The target is the small subunit of phenylpropionate dioxygenase from leotiomyceta.

Target sequence: MAQATSDHELIRNCIARYCIGIDLRDWNTFSNAFLDNVKTWVGNLQTQHALTTQLIELTGDKTAQVTTYGKAIHFGVGKDEGKCVTAWGIYQDKLVKGIFNGQEDWRIAERKVTNQAPFSGDLSLIQI

Starting nanobody (the binder, numbered sequentially): QVQLVESGGGLVQPGGSLRLSCAASGSSLSNALVGWYRQAPGEQRESVASMLNPDYIKYADSVKGRFTISRDNAKNTVALQMNSLKPEDTAVYYCHALYHILLGFAHYWGQGTQVTVSS

The two are predicted to dock like this:
Amino acid sequence: MAQATSDHELIRNCIARYCIGIDLRDWNTFSNAFLDNVKTWVGNLQTQHALTTQLIELTGDKTAQVTTYGKAIHFGVGKDEGKCVTAWGIYQDKLVKGIFNGQEDWRIAERKVTNQAPFSGDLSLIQI
Amino acid sequence: QVQLVESGGGLVQPGGSLRLSCAASGSSLSNALVGWYRQAPGEQRESVASMLNPDYIKYADSVKGRFTISRDNAKNTVALQMNSLKPEDTAVYYCHALYHILLGFAHYWGQGTQVTVSS
Repeated sequence: MAQATSDHELIRNCIARYCIGIDLRDWNTFSNAFLDNVKTWVGNLQTQHALTTQLIELTGDKTAQVTTYGKAIHFGVGKDEGKCVTAWGIYQDKLVKGIFNGQEDWRIAERKVTNQAPFSGDLSLIQI
Repeated sequence: QVQLVESGGGLVQPGGSLRLSCAASGSSLSNALVGWYRQAPGEQRESVASMLNPDYIKYADSVKGRFTISRDNAKNTVALQMNSLKPEDTAVYYCHALYHILLGFAHYWGQGTQVTVSS
């Protein structure tokens, strides 16, 4: 019999689905990170959301809070190849456990994004 | 939800001065890219000034030396001091703030304040 995946592993994978989904434009994977559909237009830049320092705290049987540091690197394409700009963020997430696609799993119910530091890199890439 | 509200516009004679102010609510401006844009009738909106921090301030060539952008993080405001005003500066001026959020960079705009420079 397969051993059950721990809540910690499921939560980490849930948060990873956000990054992988948005960076690869895989909207099915992305939608499986959030309790509600949050897809909006994301522009033409290539991205990498590099998550780092993370604290996962179970707050109840079916609830958790996660604090994650993240760098969202945005790469220019075409005439802007070689340019990049990085946003420095802190994600404060509340997650809920439930049955999703017939399986017990976790979803992000709330996310607060704080810009921790000024953007770095070539700001001409994001200015209008 | 960020809201930006401009004030300080009006009618002024050429050579005069005005100070525009923009108050933000719903989020701090301290790490946002802030700026002022303007739009004259029949024209596209254009960047006038932008500021990320004291080491990153940019001005349109047409306003350099005459306009100064500043930010007061304690009051959560951004201002545009406009000196030596010309009829060509007549436009609606918009406050702008750029943040990074869930799906990328988000642009927030004020409703605009009219600046009219005429004899």

All structures and binding effects described here are computational predictions, not measurements.

## Mutant 1: Y56->R

On this prediction, Y56->R would make binding stronger. In CDR2, Y56 rests against target L123 and hydrogen-bonds to Q127. Arginine keeps the L123 contact but bonds instead to the backbone of target G121, probably because its long, flexible side chain can deliver a donor to that loop. This mutant becomes the template.

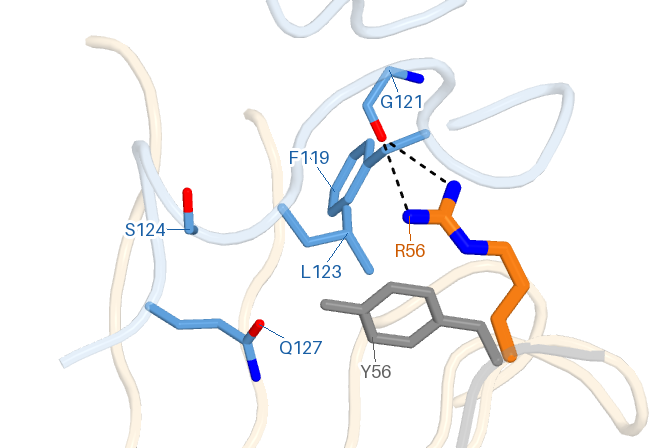
Y56->R near target G121, L123 and Q127, with the old side chain gray, the new one orange and target residues blue. Here and below, any dashes link polar atoms that lie close in one sampled model; the discussion ignores those that don't recur across predictions.

## Mutant 2: L52->P/L98->G

Modelling L52->P/L98->G suggests much poorer binding to the target. In the template, L52 of CDR2 touches target P118, F119 and L123, and L98 of CDR3 touches I126. The mutant cannot be placed reliably. Both mutations reduce hydrophobic surface and alter backbone flexibility, so either could be responsible, and neither is kept.

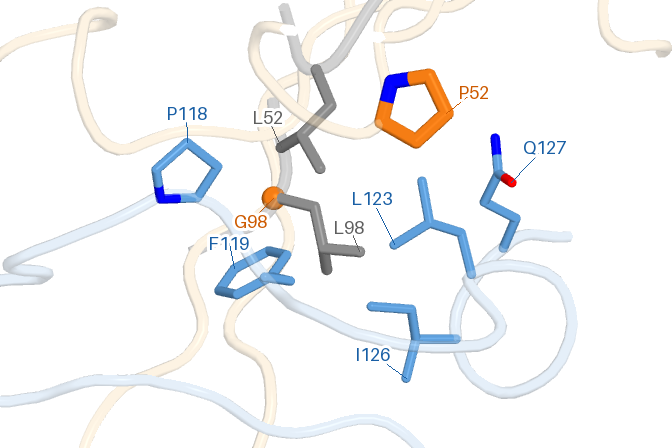
L52->P/L98->G laid onto the template's pose, with target P118, F119, L123 and I126.

## Mutant 3: L98->Y

Carrying L98->Y, the binder is predicted to bind far more weakly than the template. Leucine meets I126 on a target helix, whereas tyrosine yields no dependable complex. A rigid ring with a polar tip may fit this aliphatic contact poorly. L98 stays.

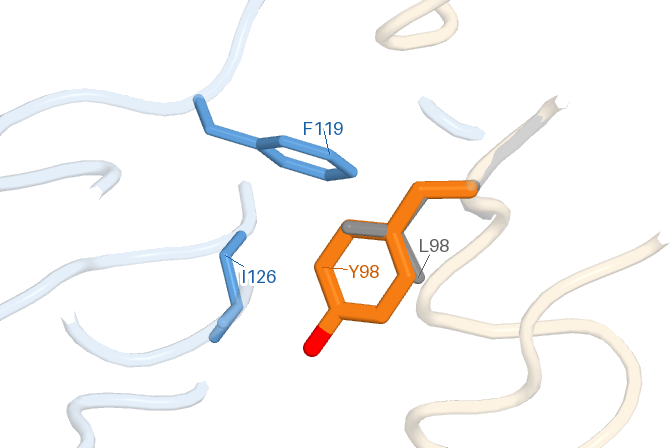
L98->Y laid onto the template's pose, with target F119 and I126.

## Mutant 4: L98->F

For predicted binding, L98->F is strongly detrimental. Again, no well-defined complex replaces the one in which L98 meets target I126. Phenylalanine lacks tyrosine's hydroxyl, so the size or shape of the ring is the likelier problem in both mutants. The template is unchanged.

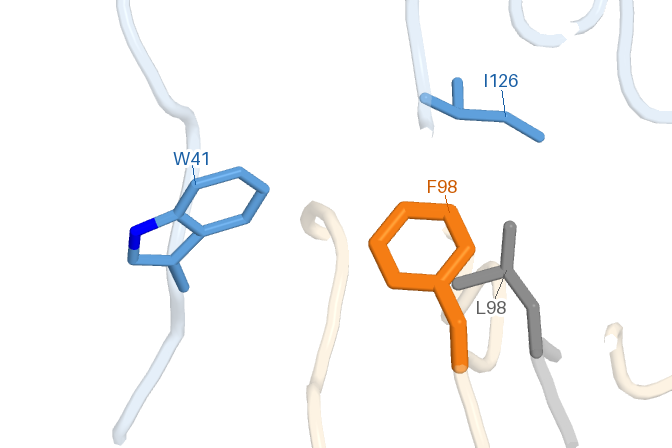
L98->F with target W41 and I126.

## Mutant 5: N31->Y

For N31->Y, the computed result is approximate parity with the template. In CDR1, N31 hydrogen-bonds to the backbone of target N115 and Q116 and lies against N115, A117 and P118. Tyrosine gives up the bonds but covers the whole stretch from N115 to P118, and this surface contact may offset the loss. N31 is retained.

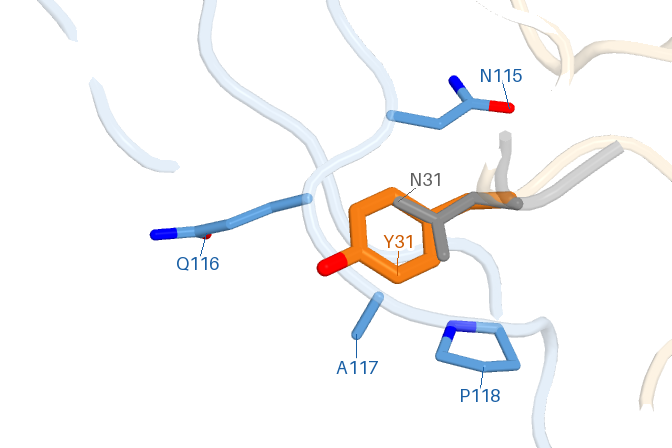
N31->Y with target N115, Q116, A117 and P118.

## Mutant 6: L33->K

The L33->K mutant is expected to engage the target much less strongly than the template does. L33 of CDR1 sits against target F119 and Q127, and with lysine the binder's position becomes uncertain. Burying a charge beside the F119 ring is a plausible cost. The mutation is discarded.

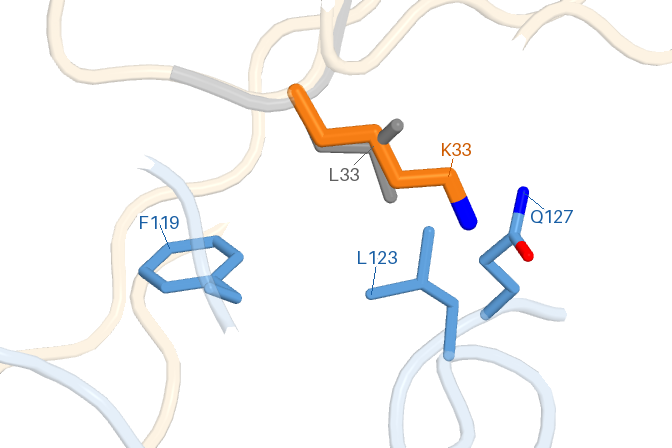
L33->K laid onto the template's pose, with target F119, L123 and Q127.

## Mutant 7: L98->R

On this prediction, L98->R would make binding far weaker. Arginine puts a long, charged side chain where leucine meets target I126, and no trustworthy arrangement emerges. Together with the aromatic mutants, this suggests a site suited to a compact aliphatic residue. L98 remains.

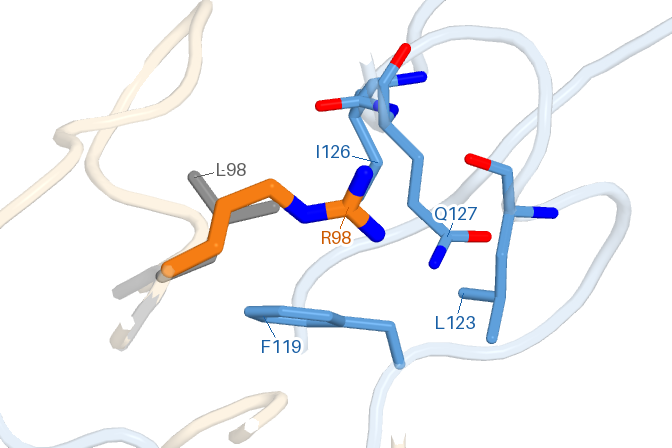
L98->R laid onto the template's pose, with target F119, L123, I126 and Q127.

## Mutant 8: H100->T

Modelling H100->T suggests greatly reduced binding. H100 of CDR3 contacts A72, H74 and A87 on the target's strands, as well as F119. Its side chain hydrogen-bonds to H74 and its backbone to target N115. The threonine mutant has no reliable placement, probably because the short side chain cannot span this surface as a ring does. It is not kept.

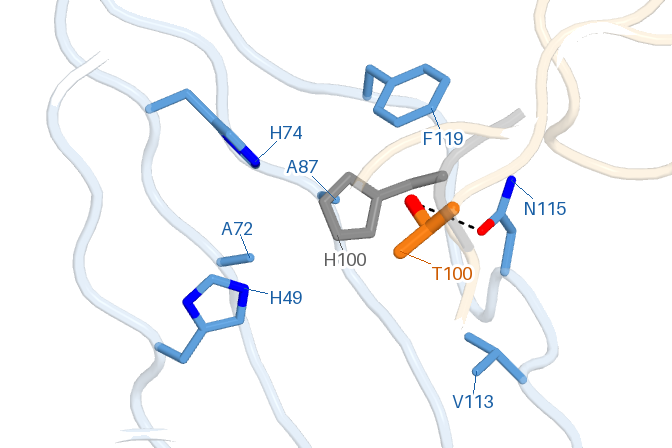
H100->T with target A72, H74, A87, N115 and F119.

## Mutant 9: L102->Y

Carrying L102->Y, the binder improves on the template in predicted binding. Tyrosine preserves this CDR3 position's backbone hydrogen bond to target Y18 and its contacts with Y18 and F34. It also reaches target K39, R111 and V113, and hydrogen-bonds to K39. Nearby, binder L103 gains a backbone-to-backbone bond with target V42, while binder H100 and F105 lose touch with target A72 and A87, respectively. The ring's wider reach over mixed polar and hydrophobic surface may explain the net gain. This mutant is the new template.

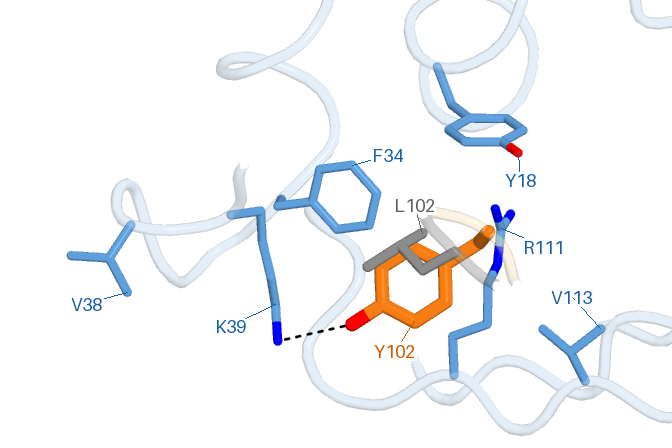
L102->Y with target Y18, F34, K39, R111 and V113.

## Mutant 10: L52->F

For predicted binding, L52->F is highly detrimental. Leucine touches target P118, F119 and L123, whereas phenylalanine touches A117 and P118. Binder N31 also loses its contacts with target A117 and P118 and its bond to the Q116 backbone, although binder L98 gains target F119. The ring seems too bulky for leucine's niche and may displace CDR1. L52 is retained.

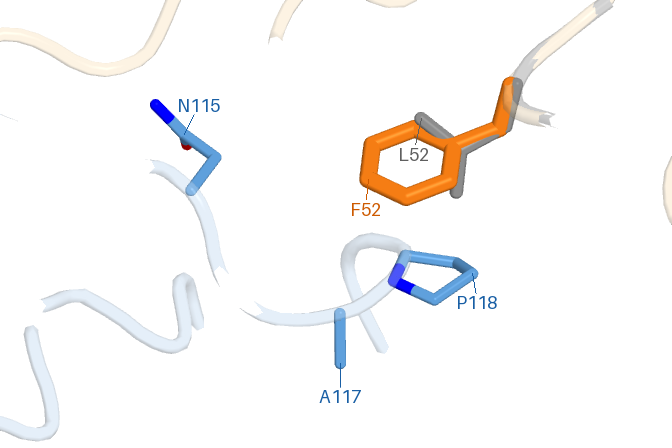
L52->F, with the template laid onto the mutant's pose, beside target N115, A117 and P118.

## Mutant 11: F105->G

For F105->G, the computed result is a large loss relative to the template. F105 of CDR3 bridges target H74, F119 and I126, and the glycine mutant finds no convincing position on the target. Removing the ring probably leaves a gap in the interface and may also loosen the loop. F105 stays.

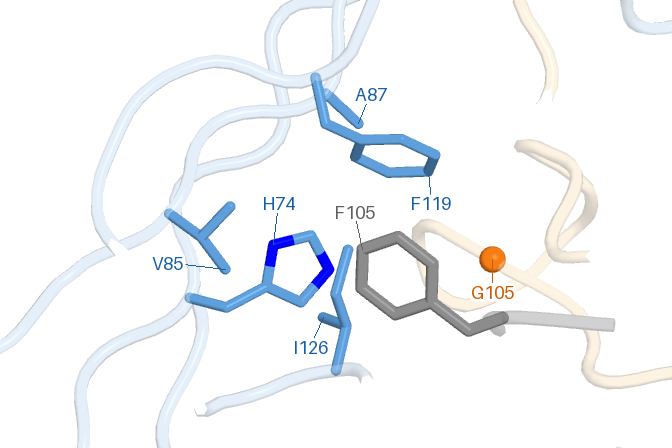
F105->G with target H74, F119 and I126.

## Mutant 12: R56->N

The R56->N mutant is expected to engage the target less strongly than the template does. Asparagine loses the bond to the backbone of target G121 and only grazes L123, which suggests that it is too short for this site. In CDR3, the bonds from Y102 to target K39 and from L103 to target V42 also disappear. R56 is kept.

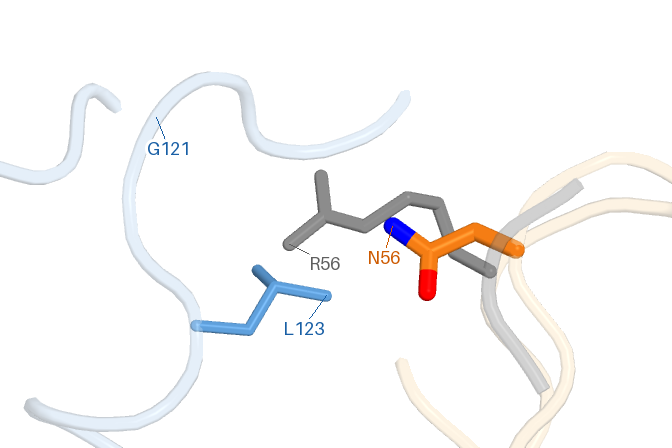
R56->N with target G121 and L123.

## Mutant 13: L103->F/G104->D

On this prediction, L103->F/G104->D would make binding weaker. At CDR3 position 103, the backbone bond moves from target V42 to H49, and the new ring contacts Y18, I22, F30, T40 and V42. G104 only skims target W41 to G43, whereas D104 bonds to the G43 backbone. Binder H100 and F105 regain target A72 and A87, but binder Y102 loses target Y18 and F34 side-chain contact and its bond to K39. Displacement of Y102 may outweigh the additions, though the loss cannot be assigned to either mutation. Both are dropped.

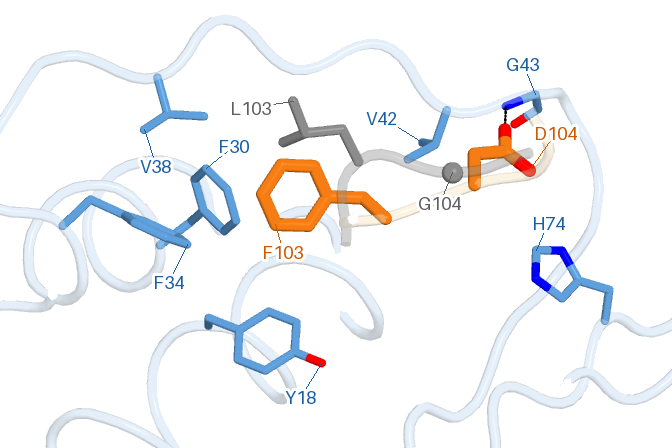
L103->F/G104->D with target Y18, F30, F34, V42 and G43.

## Mutant 14: H107->L

Modelling H107->L suggests a severe drop in binding. H107 of CDR3 lies against I128, the target's last residue, and the leucine mutant gives no credible complex. That contact does not explain the result, since leucine should suit an isoleucine neighbor. The template stands.

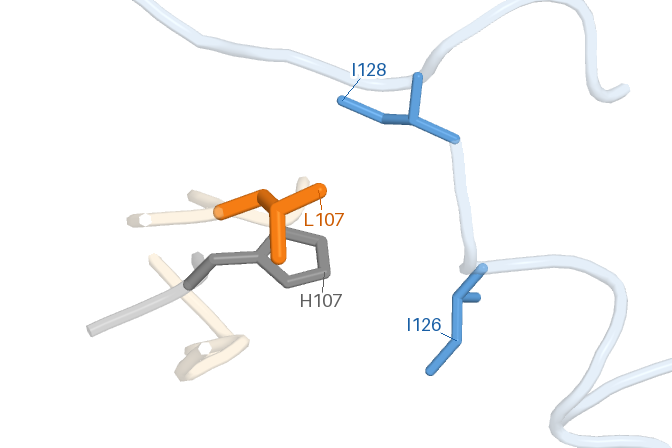
H107->L with target I126 and I128.

## Mutant 15: L52->Y

Carrying L52->Y, the binder is heavily impaired in predicted binding relative to the template. Tyrosine keeps target L123 but loses P118 and F119. Binder S50 loses its hydrogen bond to target Q127, and framework Y37 its contact with target I128, while binder L98 again picks up target F119. As with phenylalanine, the ring appears to shift the surrounding interface. L52 remains.

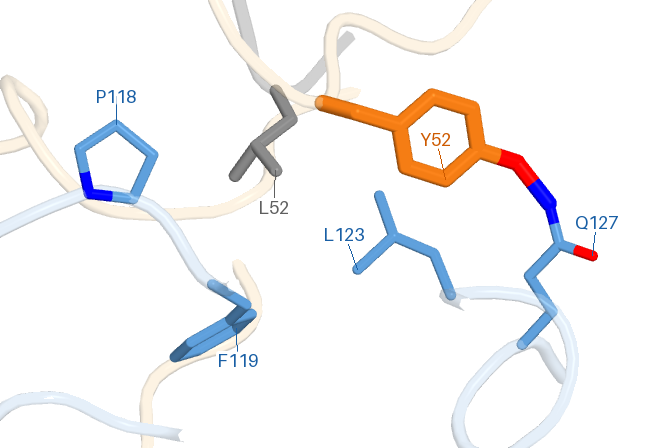
L52->Y with target P118, F119, L123 and Q127.

## Mutant 16: L103->Y

For predicted binding, L103->Y is roughly neutral. The backbone bond to target V42 gives way to a contact with K39, while binder Y102 loses its bond to K39 and gains target V38. This target loop seems to accept alternative contacts, with neither hydrogen bond being essential. The mutation is not adopted.

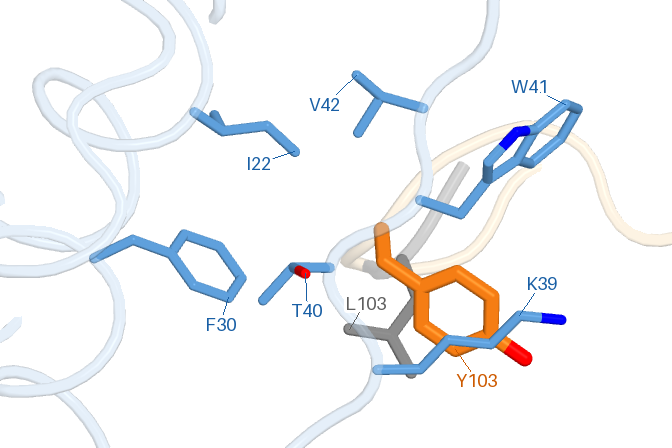
L103->Y with target K39, T40, W41 and V42.

## Mutant 17: H100->Y/I101->D

For H100->Y/I101->D, the computed result is a gain over the template. Y100 keeps the backbone bond to target N115 and the contacts with H74, A87 and F119, and adds A72, Y91 and V113. It trades the hydrogen bond to H74 for bonds to target Y18, H49 and Y91. Position 101 stays peripheral, brushing target V113 as isoleucine and W41 and V113 as aspartate. Binder Y102 gains target Y91 and binder L103 gains target V38 and T40, while their respective bonds to K39 and V42 are lost.

A longer ring with a hydroxyl plausibly suits this hydrophobic site with its polar partners, but neither mutation is tested alone, so the credit belongs to the pair. Both enter the template.

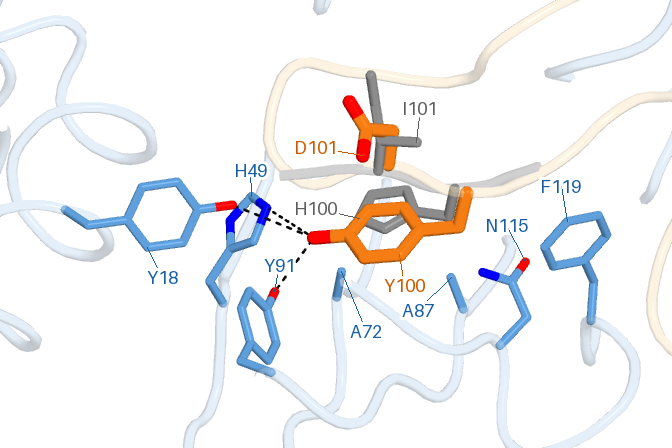
H100->Y/I101->D with target Y18, H49, A72, A87, Y91 and F119.

## Mutant 18: Y102->V/F105->W

The Y102->V/F105->W mutant is expected to engage the target about as strongly as the template does. V102 keeps the backbone bond to target Y18 and touches F34 and R111, but loses side-chain contact with Y18, Y91 and V113. W105 retains phenylalanine's contacts with target H74, A87, F119 and I126 and adds a hydrogen bond to H74. Binder Y100 gains target W41 and a bond to H74, but loses V113 and its bonds to Y18 and Y91. Binder L103 gains target F30. Gains and losses may cancel, though the individual effects are unresolved. Neither mutation is kept.

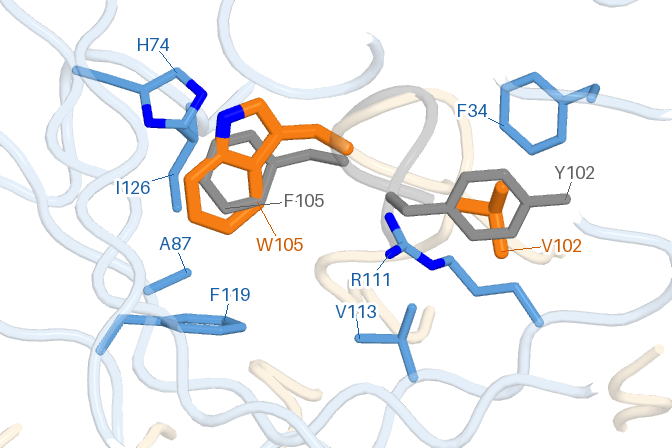
Y102->V/F105->W with target F34, H74, A87, R111, F119 and I126.

## Final design

The best design carries Y56->R/H100->Y/I101->D/L102->Y. It is predicted to bind far better than the starting nanobody, with a confidently modelled interface.

Final sequence: QVQLVESGGGLVQPGGSLRLSCAASGSSLSNALVGWYRQAPGEQRESVASMLNPDRIKYADSVKGRFTISRDNAKNTVALQMNSLKPEDTAVYYCHALYYDYLGFAHYWGQGTQVTVSS

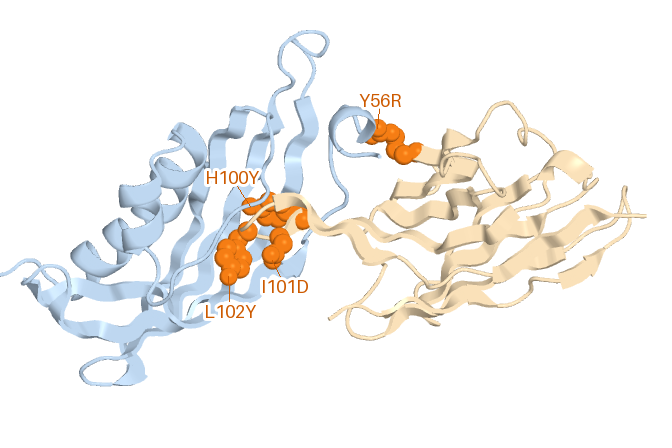
The whole final complex, with the target pale blue, the binder pale orange and side chains that differ from the start as orange spheres.

The predictions favor a binder whose CDR3 lays aromatic rings across the target's strands. Tyrosine at 100, tested only alongside D101, reaches target Y18, H49 and Y91. A ring at 105 covers target H74, F119 and I126. Tyrosine is preferred to leucine at 102, although valine is tolerated when paired with W105.

Around target P118, F119, L123 and I126, the predictions favor leucines at binder positions 33, 52 and 98, with arginine at 56 to reach the G121 backbone. Histidine is best retained at 107, while positions 31 and 103 tolerate tyrosine without benefit. The changes they disfavor are aromatic rings at 52 or 98, positive charge at 33 or 98, and short side chains at 56, 100 or 105.